# A minibinder against a Porphyromonas 3'-5' exonuclease

A phenylalanine on a surface loop marked the binding site on this Porphyromonas 3'-5' exonuclease, near a second loop bearing lysine, arginine and leucine. Nothing was measured in a laboratory: every structure and outcome here was computed.

Target sequence: MTDLTREISKDELNELPIEVIPIPVEVIDETTPIDRVGEVCDLLRSSEIVGFDTETKPSFTKGVTHKVALLQLANAERSYIFRLIRLSDEAKAPLRAIIEDKKLIKVGVGIHDDARILRSDYEWTPAGMLEIRRLTVENQMQVGSLSKIYALLYGKRLTKGQRLSDWEKETLTEAQINYAGLDAWAGLRIFDALKDVFRPAMVENVFEPMKKTVPKARSFRKKPHSTRKRISDKQEE

Starting binder, 68 residues: QRDARLALALILLVFYARHYLANGSTPKARKFLKRAYKYLKDEDDFDPELFRRAFDDDDDDDLDDFLR

Predicted complex (target, then binder):
Amino acid sequence: MTDLTREISKDELNELPIEVIPIPVEVIDETTPIDRVGEVCDLLRSSEIVGFDTETKPSFTKGVTHKVALLQLANAERSYIFRLIRLSDEAKAPLRAIIEDKKLIKVGVGIHDDARILRSDYEWTPAGMLEIRRLTVENQMQVGSLSKIYALLYGKRLTKGQRLSDWEKETLTEAQINYAGLDAWAGLRIFDALKDVFRPAMVENVFEPMKKTVPKARSFRKKPHSTRKRISDKQEE
Amino acid sequence: QRDARLALALILLVFYARHYLANGSTPKARKFLKRAYKYLKDEDDFDPELFRRAFDDDDDDDLDDFLR
């Protein structure tokens, strides 16, 4: 049994084998028929719990920001990447509906930052949000990043090579697609590993401004709301 | 020209930052990143705090540790 309460160094993390997502990843964009978008959203809603993540193109220029480019939802069968900046309002409507549906639980790391950004960028009001760290704290885990939590539970590392990549590219690369799909799926895998401590009261069913709460591992504070989500990257060659 | 040099420095900074984030550092990769960052940090359009926010990741990656 792995000691979940231990820390893990960056060197140790980098020695672990890279995780390869074992399920298909599907990109939903402007070429996707609207009927297919609705079908996917129905499948995701019926899953009751999905992994959740977002990606935003980073900016290093004063005064320049970018809207969330990708929203990822994963169930056990498939990971879906919705290219928000490529979808019409009509195509986004069924997706917005499930994001705002408190009966579909969206699980991830740093979900308040994701919810805040979706509200700011798209005027959505996410509901049914489950922060993975609510589960890790109940297991006395000291690590807080998605990659370190995953490493302690599964002995593999989630690649970070695409964190600074351009999520607004005309065509996402295979590396970008696999990276973005992996992080949402990994959140669901972590939920599966820790679900014995899950309680329905942990789910935040109405988005509200979050009080800043920073665990003893101060790197969680450096992740308030935006940093992790803005630097998702996996190297192309 | 100066603009071409600054554009190249940004490209190198992002390339080596991505390499570091993917693979961890080597002494050579860290050296190139530090040089690119030093060229950029005093430029009017480059925002060092935006770069820090993009680079940092919770209890994992830290720009200060990288630039050490």

The binder initially surrounded the target's F60 with V14, F46, L50, F51 and A54, while its aspartate run, D56 to D62, faced basic target residues including K10, K148, K160 and R163. This design was the first running best.

## 1. A22V/F55Y

The binder's A22 and F55 made backbone hydrogen bonds to the target's R157 and R163, respectively. Per the model, A22V/F55Y probably lowered affinity sharply, and it was dropped. No reliable pose emerged. Both changes added bulk, which may have disturbed those bonds, but neither was tested alone.

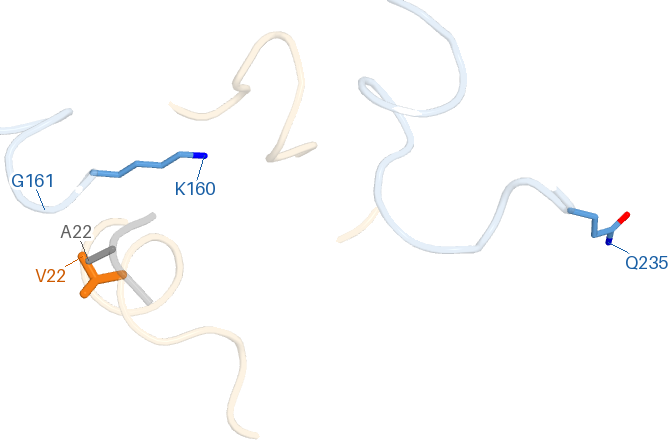
A22V near target K160, G161 and Q235, with the old side chain gray, the new one orange and target residues blue. In every panel, a dashed line is a polar contact in that particular model; the description keeps to bonds found in a majority of the models.

## 2. L50G/D62E

In the binder's third helix, L50 rested against target S59 and F60; in the fourth, D62 formed a salt bridge with target K222. As I read the prediction, L50G/D62E was a loss for binding, so it was set aside. The pose shifted, G50 only grazed its partners, and E62 found no stable contact. Glycine's tendency to weaken helices or the lost salt bridge could have been responsible.

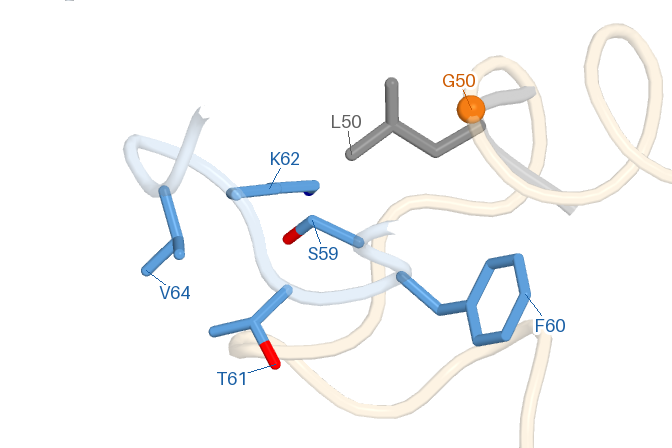
L50G near target S59, F60 and T61.

## 3. L21D

L21, in the binder's first helix, lay against target L164. When assessed, L21D was predicted to fall far short of the running best and was discarded. The binder could no longer be placed with confidence. Putting a charge against a leucine probably removed a hydrophobic contact while making the side chain costly to pull out of water.

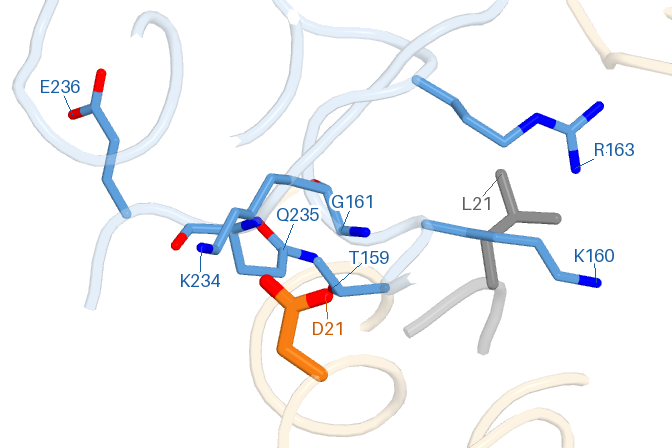
L21D laid onto the earlier design's pose, near target K160, G161 and R163.

## 4. D56E/D57N

Both binder residues met target R163, D56 through a backbone hydrogen bond and D57 by packing. The predicted effect of D56E/D57N on binding was strongly detrimental, and neither change was kept. The resulting pose was uncertain. Lengthening one acid and neutralizing the next may have spoiled the fit beside the arginine.

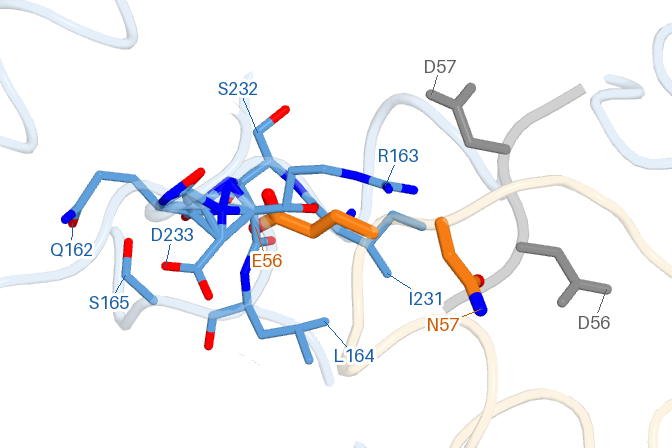
D56E/D57N laid onto the earlier design's pose, near target Q162, R163 and L164.

## 5. R18Y/A22L

The binder's R18 hydrogen-bonded to target Q162 and the G161 backbone and leaned on L164 and S165, while A22 bonded to target R157. Once R18Y/A22L was made, the modelled interaction was severely undermined, and the running best stood. No dependable arrangement was found. A rigid ring and a larger neighbour one helical turn away may have crowded this face.

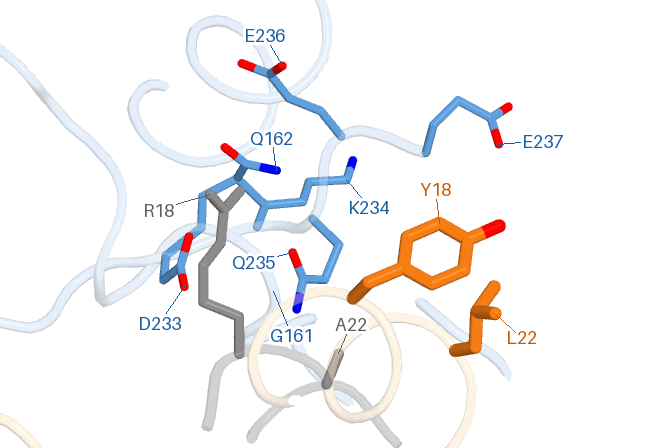
R18Y/A22L laid onto the earlier design's pose, near target G161 and Q162.

## 6. D45E/L50A

The binder's loop residue D45 shared a backbone-to-backbone hydrogen bond with target K62, and L50 touched target S59 and F60. I'd call D45E/L50A a predicted winner for binding, and it became the running best. E45 kept the backbone bond, A50 still touched F60, and binder D47 gained packing against that ring. Leucine's bulk was apparently dispensable, and alanine supports a helix better than glycine, though the credit could belong to either change.

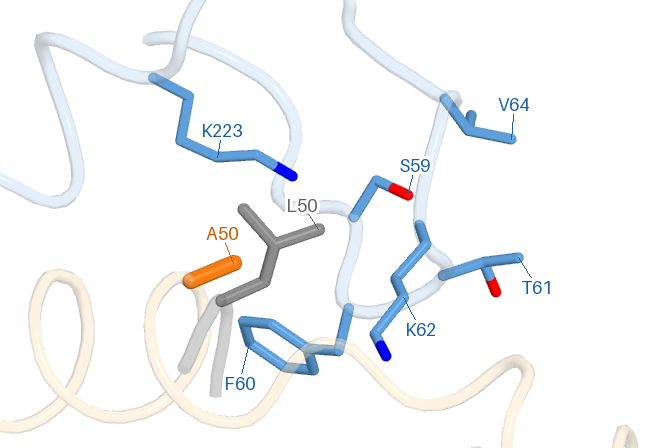
L50A near target S59, F60 and K62.

## 7. D60E

D60, in the binder's fourth helix, formed salt bridges with target K10 and K160 and touched K148. According to the model, D60E probably boosted affinity, and it was carried forward. E60 itself merely brushed target R221 and K223, but the pose moved. Binder D56 now paired with K160, L21 reached the same lysine, and F55 settled against target L164, while R18 and F55 lost their hydrogen bonds to G161 and R163. The benefit seemed to come from this rearrangement.

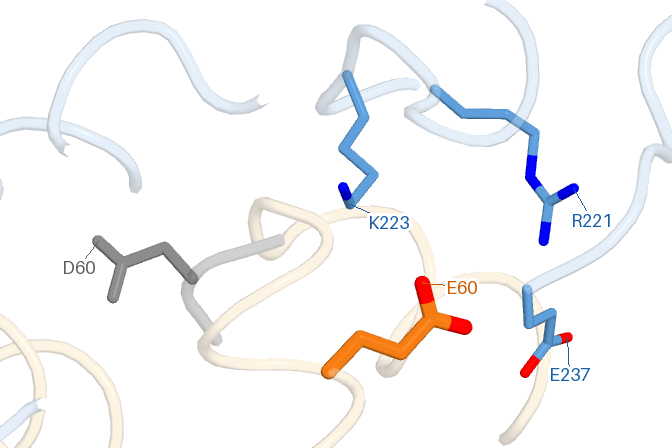
D60E with the old binder laid onto the new pose, near target R221 and K223.

## 8. A54Y/D56P

The binder's A54 touched target F60 and made a backbone hydrogen bond to R163, while D56 paired with target K160. The way I see the prediction, A54Y/D56P was a heavy loss for binding, and it went no further. No trustworthy pose remained. Tyrosine may have been too large, while proline removed a charge and constrained the loop.

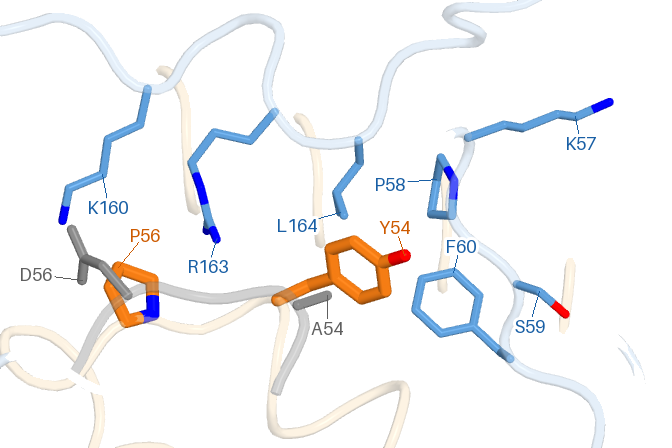
A54Y/D56P near target F60, K160 and R163.

## 9. D64A

D64, in the binder's fourth helix, had no lasting contact with the target. On assessment, D64A was predicted to perform much like the running best and was not adopted. A64 also stayed clear of the target, suggesting that this charge contributed little.

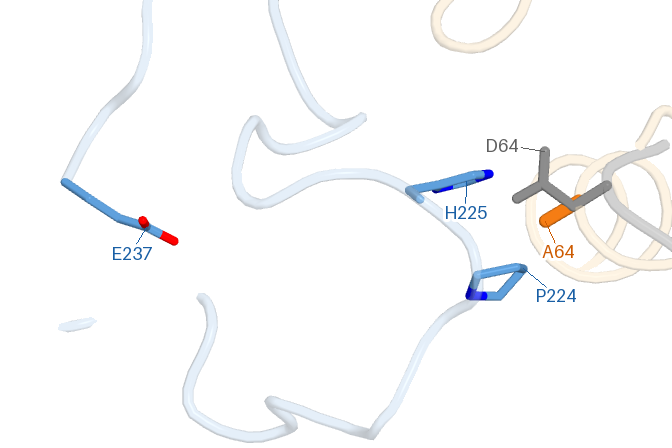
D64A near target P224 and H225.

## 10. R18K/A54E

Binder R18 now rested on target L164 and S165, and A54 met target F60 and R163. The computed effect of R18K/A54E on binding was highly unfavorable, so it was rejected. K18 kept its contacts and E54 added target P58 and L164, but the pose shifted and binder F55, D58 and D62 each lost a contact. A carboxylate among nonpolar side chains was a plausible cause, although the lysine could have contributed.

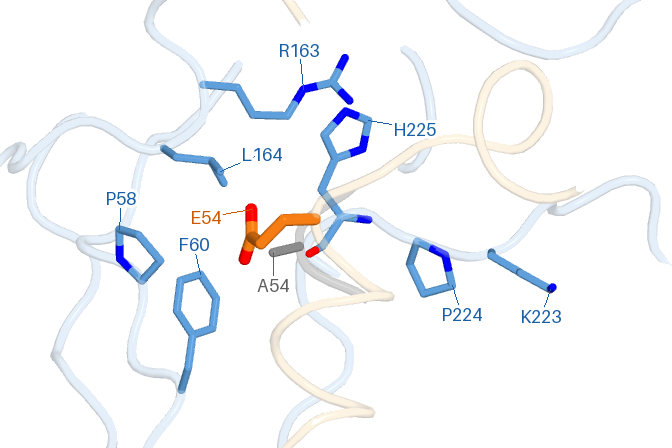
A54E near target P58, F60 and L164.

## 11. D56S

D56, in the loop before the binder's fourth helix, held a salt bridge to target K160. With D56S in place, the predicted interaction was weakened, and the aspartate stayed. S56 hydrogen-bonded to target R163, but binder A54 lost its bond to that residue and F55 left target L164. A neutral hydrogen bond apparently could not replace the charge pair and the neighbouring contacts.

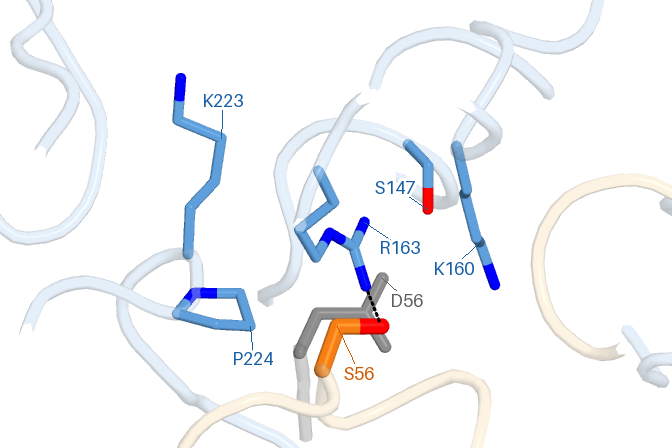
D56S near target K160 and R163.

## 12. D47Q/D62G

The binder's D47 shared a backbone hydrogen bond with target F60 and lay against K62, while D62 touched target K10. I'd call D47Q/D62G a predicted loser for binding by a wide margin, and it was abandoned. The binder's placement became unreliable. Each change removed an acid beside a lysine, and glycine may also have loosened the helix.

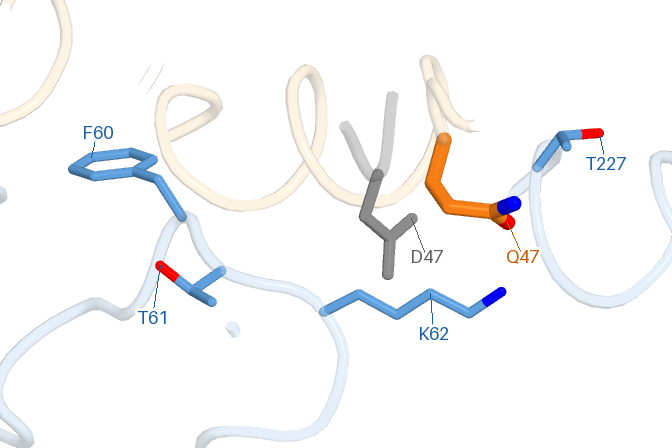
D47Q near target F60, T61 and K62.

## 13. A22I/E60Y

Both binder residues made only glancing contacts, A22 with target G161 and E60 with target R221 and K223. Per the model, A22I/E60Y probably lowered affinity greatly, and the running best was retained. In a shifted pose, I22 pressed against G161 and Y60 had no stable partner. These contacts did not explain so large a loss, though crowding at position 22 would fit the valine and leucine variants too.

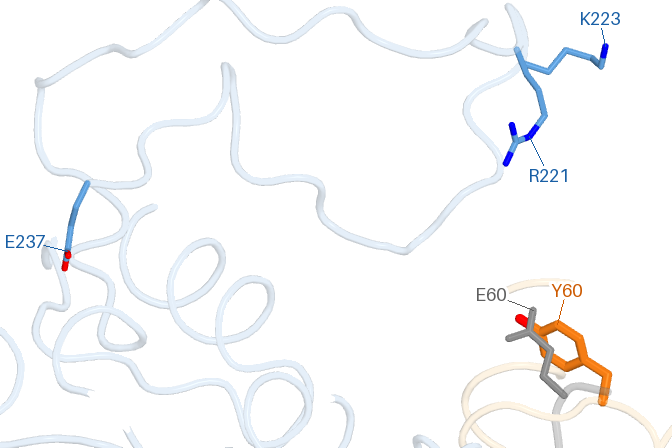
E60Y near target R221 and K223.

## 14. D3E/R18M

In the binder's first helix, D3 had no regular target partner, while R18 lay on target L164 and S165. To my reading, D3E/R18M was a predicted gain for binding, and it became the running best. The pose adjusted, E3 stayed out of contact, and M18 touched target Q162 as well as L164 and S165. Flexible, uncharged methionine may have suited this patch on a basic loop better than arginine, lysine or rigid tyrosine, though its effect was never isolated.

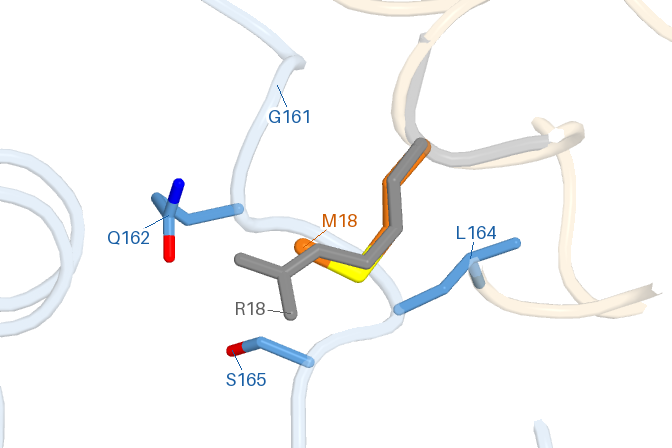
R18M near target Q162, L164 and S165.

## 15. D58N

D58, in the binder's fourth helix, lay against target K148 and formed a salt bridge with it. When assessed, D58N was predicted to underperform the running best and was not kept. N58 held no steady contact, the pose moved, and binder D56 and D59 both lost their salt bridges to target K160. Since asparagine is close to aspartate in shape, the charge probably helped anchor this stretch.

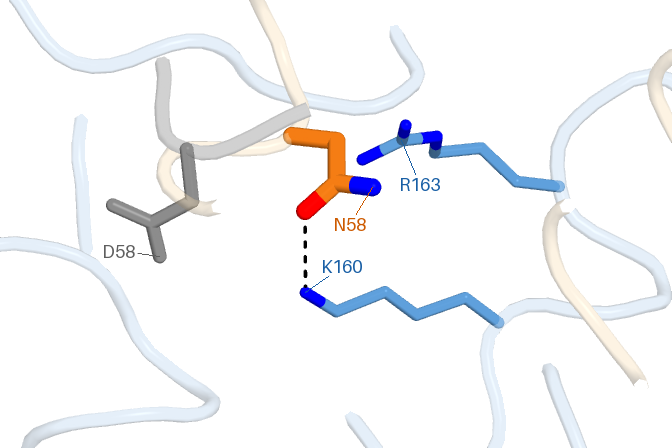
D58N with the old binder laid onto the new pose, near target K160 and R163.

## The final design

The best design was variant 14, carrying D3E/R18M/D45E/L50A/D60E. It was predicted to bind far better than the start, with a confidently modelled interface.

Final sequence: QREARLALALILLVFYAMHYLANGSTPKARKFLKRAYKYLKDEDEFDPEAFRRAFDDDDEDDLDDFLR

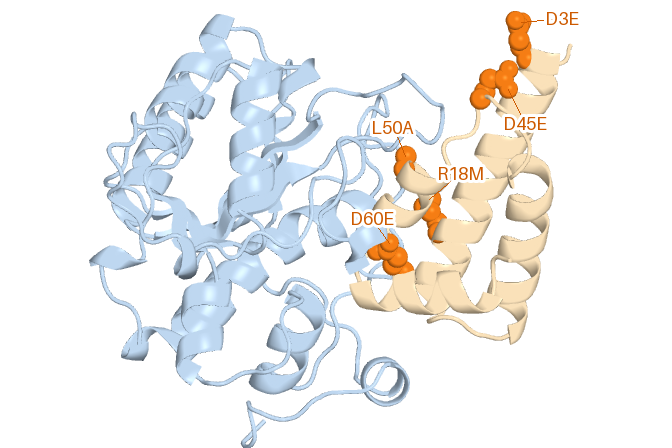
The whole final complex, with the target pale blue, the binder pale orange and side chains that differ from the start shown as orange spheres.

## What the target wants

The predictions favored nonpolar cover for two target residues: binder V14, F46, F51 and A54 around F60, and binder M18, L21 and F55 against L164. The binder's loop at positions 44 to 47 added backbone hydrogen bonds to target F60 and K62, and accepted glutamate at 45.

They also favored acids placed against particular target lysines: binder D56 and D59 at K160, D58 at K148, and D62 at K10. Glutamate was preferred at binder position 60, apparently for the pose it allowed, while the charge at 64 was dispensable.

The clearest things to avoid, on these predictions, were aspartate at binder position 21 and loss of the charge at 56 or 58. Larger side chains at 22 and 54, glycine at 50, and replacements for D47 or D62 also accompanied predicted losses, but only in paired changes, so those warnings are less certain.